# Mutations in a nanobody against a Klebsiella DUF4123 protein

The target was a DUF4123 domain-containing protein from Klebsiella michiganensis.

Target sequence: MDSESFYDINEKITNAAFEKNGQCFLLIDASLEQYQSELFLPDILREYKSYPVIFHQRELQSVVPLYLFPLSTFSERDGQLFKNSIYHSLNELKTEKLDSGEGRSVCAWISTDLTGEQLAEQVALSTVQSIQSVGDILLRYYDPSVFGLLMPILDKWQKQQLLSNVNTWSYIDGDGIAQIVNGDGECKKN

Starting nanobody, numbered sequentially: QVQLQESGGGLVQAGGSLRLSCKASGILVDKWIMTWYRQAPGKERELVALILNPDFSGTVDSVKGRFTISRDNVQNTVYLEMNNLKPEDTAVYYCNARRHRSALHYWGQGTQVTVSS

All structures were computer models, and effects on binding were predicted from them rather than measured.

1. The first round put serine in place of the binder's Arg99 and glutamate in place of Ala103, both in CDR3. The arginine had grazed target Gly101 and Glu102, and the alanine target Leu93, Leu98, Arg104 and Gly174. The pair presumably made the binder far inferior to the starting design. Ser99 held no steady contact, while Glu103 lay against target Leu98 and Arg104 and hydrogen-bonded to Ser145. The pose shifted and lost packing elsewhere, which may have outweighed those gains.

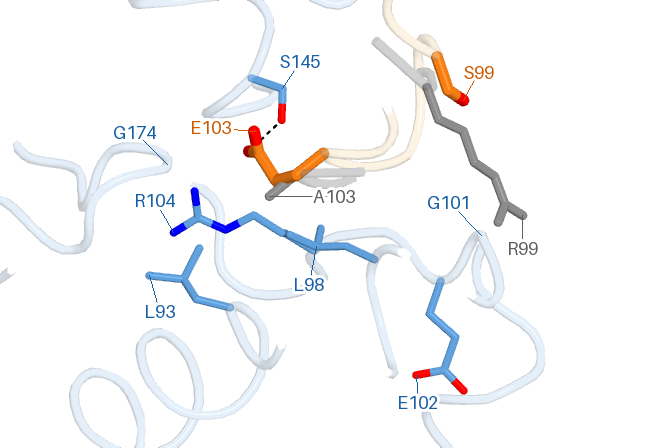
Glutamate for Ala103 and serine for Arg99 near target Leu98, Arg104 and Ser145, with old side chains gray, new ones orange and target residues blue. Here and below, any dashes link polar atoms that lie close in one sampled model; the text follows the consensus of the predictions, so the two can differ.

2. Lysine was tried in place of CDR2's Asp55, which had brushed target Ile131. Predicted binding dropped sharply. No reliable pose emerged, so the contacts could not explain the cost of this charge reversal.

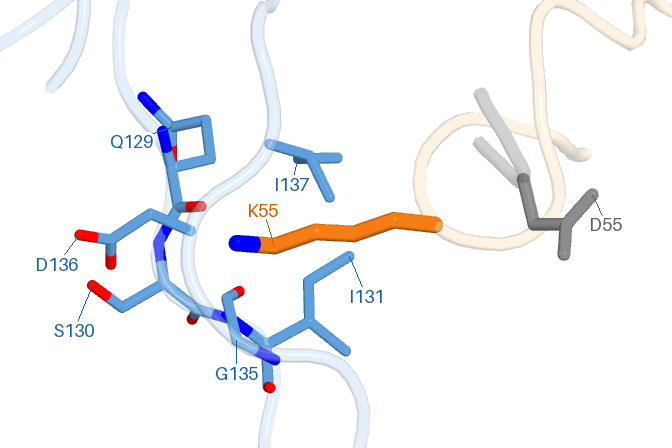
Lysine for Asp55, overlaid on the earlier pose near target Ile131 and Ile137.

3. Histidine went in place of CDR2's Leu52, which had lightly touched target Leu139, Val146 and Leu150. With it, the binder likely ranked far below the running best. His52 rested against target Leu139 and Val146, where a polar ring probably suited the hydrophobic surroundings less well than leucine.

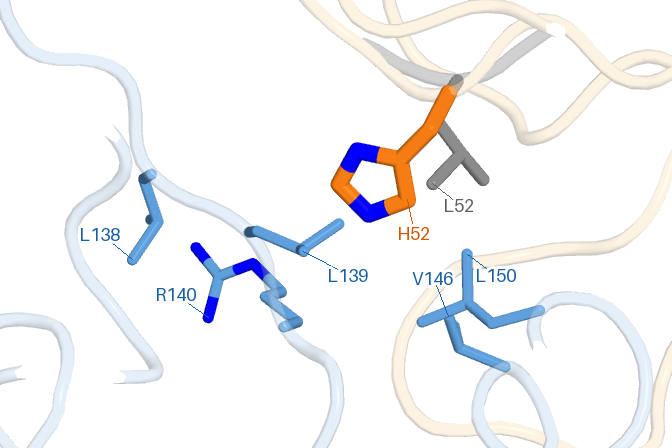
Histidine for Leu52, with target Leu139, Val146 and Leu150.

4. Tyrosine went in place of the binder's Arg99, which had skimmed target Gly101 and Glu102. The mutation presumably left a much poorer binder than the running best. Tyr99 found no lasting partner, and the pose shifted, breaking contacts with target Ile137, Leu150 and Ile153. Arg99 may have mattered by shaping CDR3 more than by touching the target.

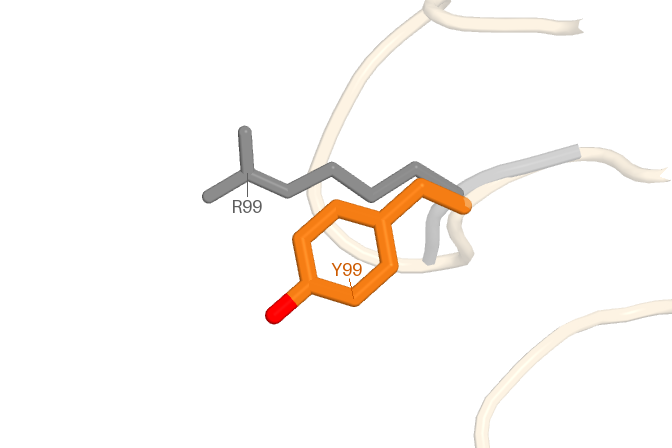
Tyrosine for Arg99, with the old binder overlaid on the new pose.

5. Asparagine was tried in place of the binder's Ser102, with valine in place of Leu104. The serine's backbone had hydrogen-bonded to target Ser145, and the leucine had leaned on target Leu98. Binding dropped, according to the model. Val104 kept its contact, but Asn102 lacked the hydrogen bond and neighbouring Arg101 lost its packing against target Asp143. A disturbed loop seemed plausible, though neither mutation was tested alone.

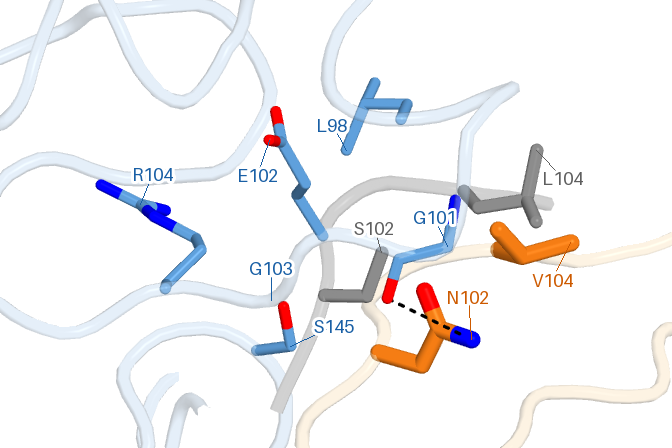
Asparagine for Ser102 and valine for Leu104, with target Leu98 and Ser145.

6. Glutamate in place of CDR2's Leu50 was paired with valine in place of Leu104. Leu50 had covered target Leu149 and Ile153, and Leu104 had met target Leu98. This binder likely ranked far below the running best, and it could not be placed reliably. A charge against hydrophobic side chains was the more obvious suspect, although the pairing left that unproven.

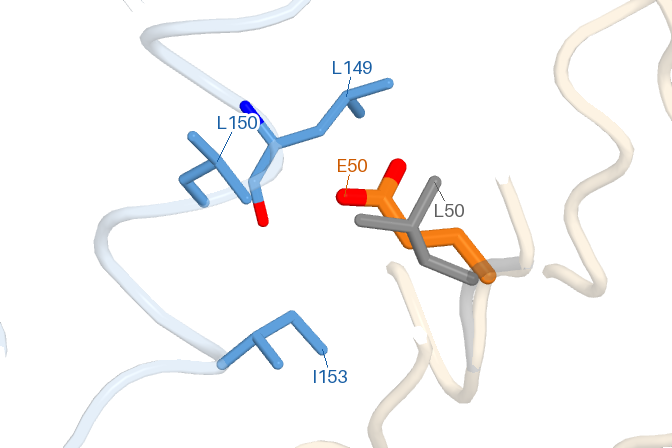
Glutamate for Leu50, overlaid on the earlier pose near target Leu149 and Ile153.

7. Proline went in place of CDR2's Ser57 and glutamine in place of CDR3's His105; neither original residue had steadily touched the target. The pair presumably made the binder superior to the running best, and both mutations were carried forward. The new residues also lacked steady contacts, but Leu52 now packed against target Val146, Phe56 gained target Ile137, and Arg98 moved from target Ser145 to Leu149. The benefit was probably indirect, perhaps through loop shape, and could not be assigned to either mutation.

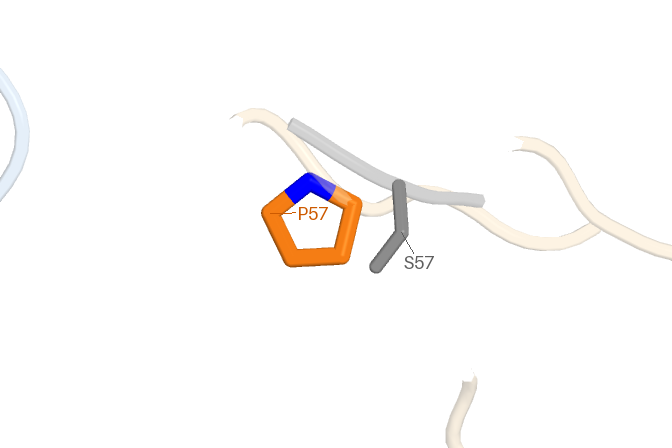
Proline in place of the binder's Ser57.

8. Aspartate was tried in place of both Leu52 and Ser102 of the binder, which had respectively packed against target Val146 and hydrogen-bonded to target Ser145. Modelled binding fell steeply. Asp102 kept the backbone bond and gained target Leu98, whereas Asp52 hardly reached Val146. Trading hydrophobic packing for a carboxylate at 52 may have been costly, consistent with the histidine result, but Asp102 could have contributed.

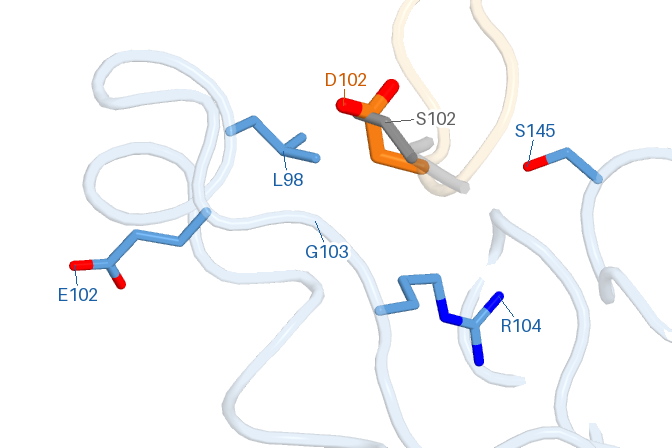
Aspartate for Ser102, with target Leu98, Arg104 and Ser145.

9. Tryptophan went in place of the binder's Phe56 and glutamate in place of Ser102. The phenylalanine had nestled among target Ile131, Ile137, Leu139 and Leu150, while the serine made its backbone bond to target Ser145. The variant likely ranked far below the running best and had no dependable pose. Either the larger ring or the added charge might have spoiled the fit.

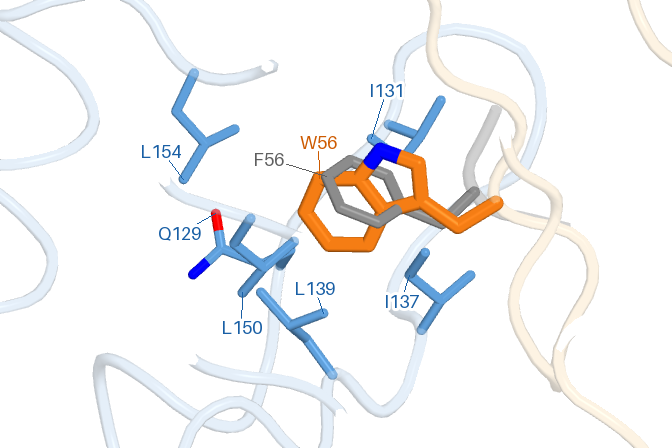
Tryptophan for Phe56, with target Ile131, Ile137, Leu139 and Leu150.

10. Phenylalanine went in place of the binder's Leu50, which had rested on target Leu149 and Ile153. The result was presumably far inferior to the running best in binding. Phe50 kept both contacts, but Leu47 lost target Ile153 and Arg98 lost target Leu149, suggesting that the ring crowded out its neighbours.

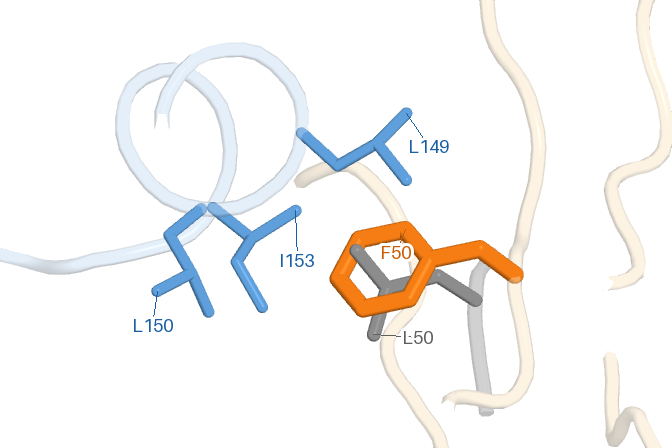
Phenylalanine for Leu50, with target Leu149, Leu150 and Ile153.

11. In CDR1, phenylalanine was tried in place of Ile33 and lysine in place of Thr35. The isoleucine had just reached target Ser145, Val146 and Leu149, and the threonine only Leu149. Predicted binding dropped heavily, and no trustworthy pose remained. Extra bulk, or a charge beside this hydrophobic helix, could have been responsible.

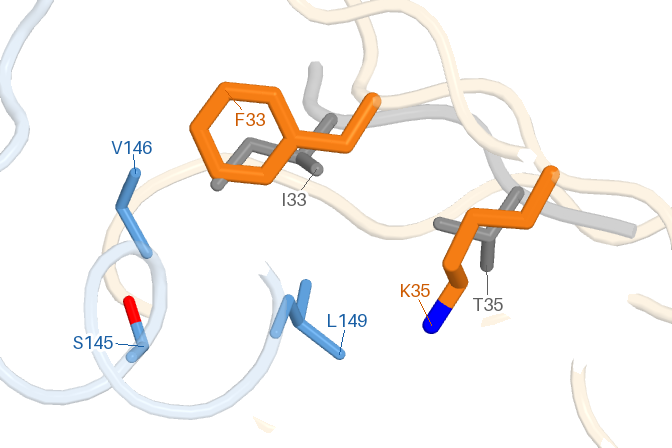
Phenylalanine for Ile33 and lysine for Thr35, with target Ser145, Val146 and Leu149.

12. Glutamate went in place of CDR3's Arg98, which had lain against target Leu149. The binder then likely ranked below the running best. Glu98 instead touched and hydrogen-bonded to target Ser145, a bond that apparently did not repay the loss of arginine's reach or positive charge.

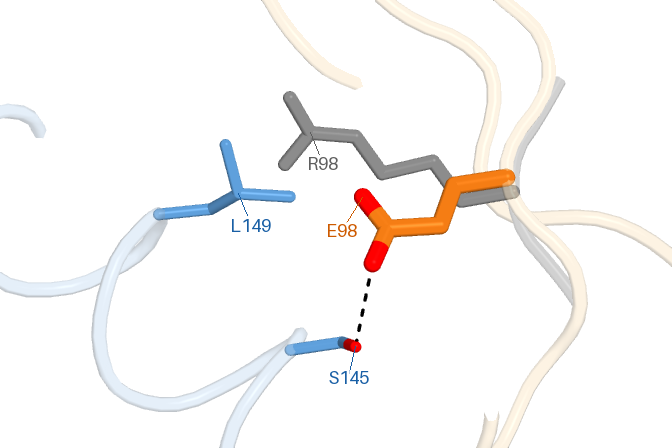
Glutamate for Arg98, with target Ser145 and Leu149.

13. Phenylalanine went in place of CDR2's Gly58, which had scarcely met target Ile153. This presumably made the binder inferior to the running best. Phe58 packed against target Leu150, Ile153 and Leu154, but Leu52 came away from target Val146. That loss, or the loss of glycine's backbone freedom, may have outweighed the added hydrophobic contact.

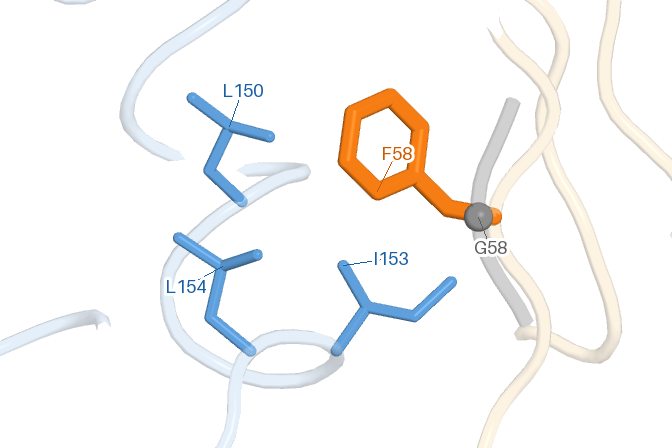
Phenylalanine for Gly58, with target Leu150, Ile153 and Leu154.

14. Tyrosine was tried in place of the binder's Arg98, the partner of target Leu149. Computed binding fell sharply, with no convincing pose to inspect. Together with the glutamate result, this suggested a preference for a long, flexible, positive side chain.

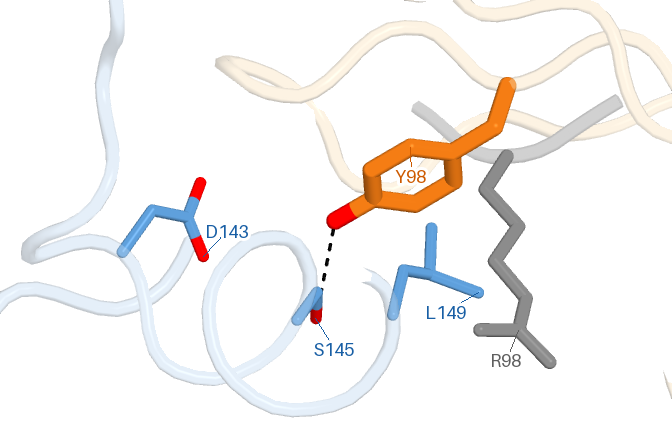
Tyrosine for Arg98, with target Asp143, Ser145 and Leu149.

15. Phenylalanine went in place of CDR3's His100, which had made glancing contact with target Arg140, Asp143 and Val146. With it, the binder likely ranked above the running best, and the mutation was kept. Phe100 packed against target Arg140 and Val146, and Ile33 settled onto target Ser145. The larger, nonpolar ring probably made a better match for the valine and the arginine's long side chain.

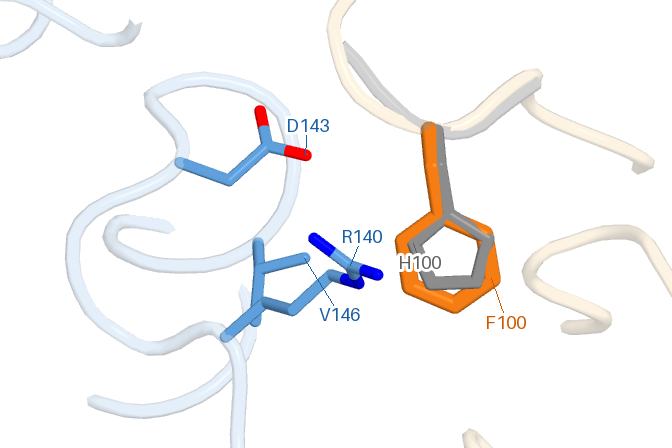
Phenylalanine for His100, with target Arg140, Asp143 and Val146.

16. Asparagine went in place of the binder's Arg99 and tyrosine in place of Arg101. Arg99 had grazed target Gly101 and Ser145. Arg101, despite lying near the like charge of target Arg140, had hydrogen-bonded to target Ser31 and, through its backbone, to target Asp143 and the Arg104 backbone. The pair presumably made the binder far inferior to the running best, and no pose could be trusted. Disruption of that network was one plausible cause, but replacing Arg99 alone had also been costly.

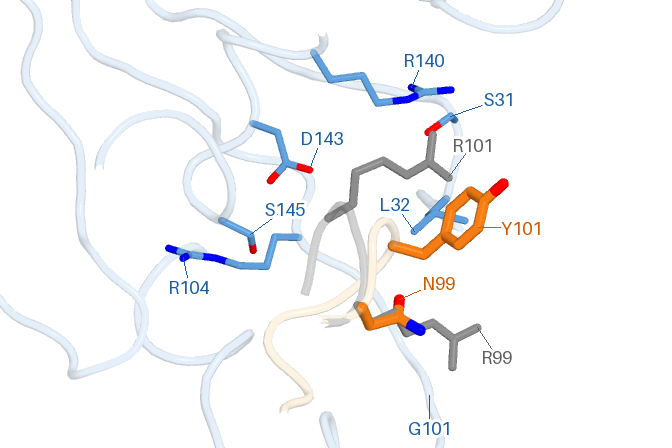
Tyrosine for Arg101 and asparagine for Arg99, overlaid on the earlier pose near target Ser31, Arg104, Arg140 and Asp143.

The best design overall carried proline in place of Ser57, phenylalanine in place of His100 and glutamine in place of His105, and was predicted to bind far better than the starting nanobody.

Final sequence: QVQLQESGGGLVQAGGSLRLSCKASGILVDKWIMTWYRQAPGKERELVALILNPDFPGTVDSVKGRFTISRDNVQNTVYLEMNNLKPEDTAVYYCNARRFRSALQYWGQGTQVTVSS

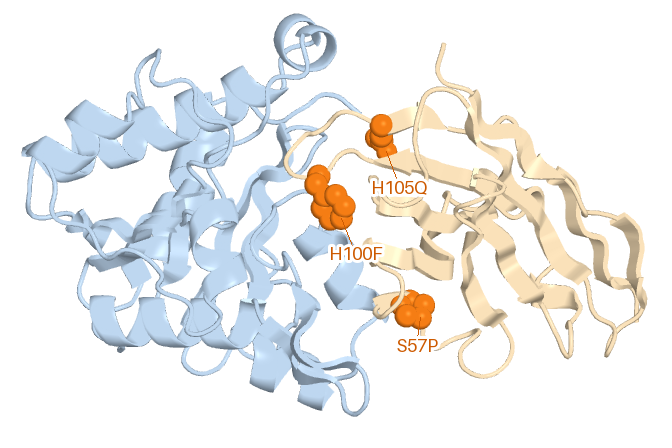
The final complex, with the target pale blue, the binder pale orange and the mutated side chains as orange spheres.

Against this target, the predictions favored closely fitted hydrophobic side chains. The binder's Leu47 and Leu50 covered target Leu149 and Ile153; its Ile33, Leu52 and Phe100 gathered around target Val146; and its Phe56 lay against target Ile137, Leu139 and Leu150. Leucine suited positions 50 and 52, and phenylalanine suited 56 and 100. In CDR3, the models favored keeping the arginines at 98, 99 and 101, along with Ser102, the last two supplying hydrogen bonds. Residues with little direct contact also seemed to matter, including Arg99, Asp55, Gly58 and the pairing of Pro57 with Gln105.

The predictions argued against polar or charged groups facing the hydrophobic patch, and against aromatic rings at binder positions 50, 58, 98 and 99. New contacts alone were not enough, since several variants gained them while giving up existing ones and were predicted to bind less well.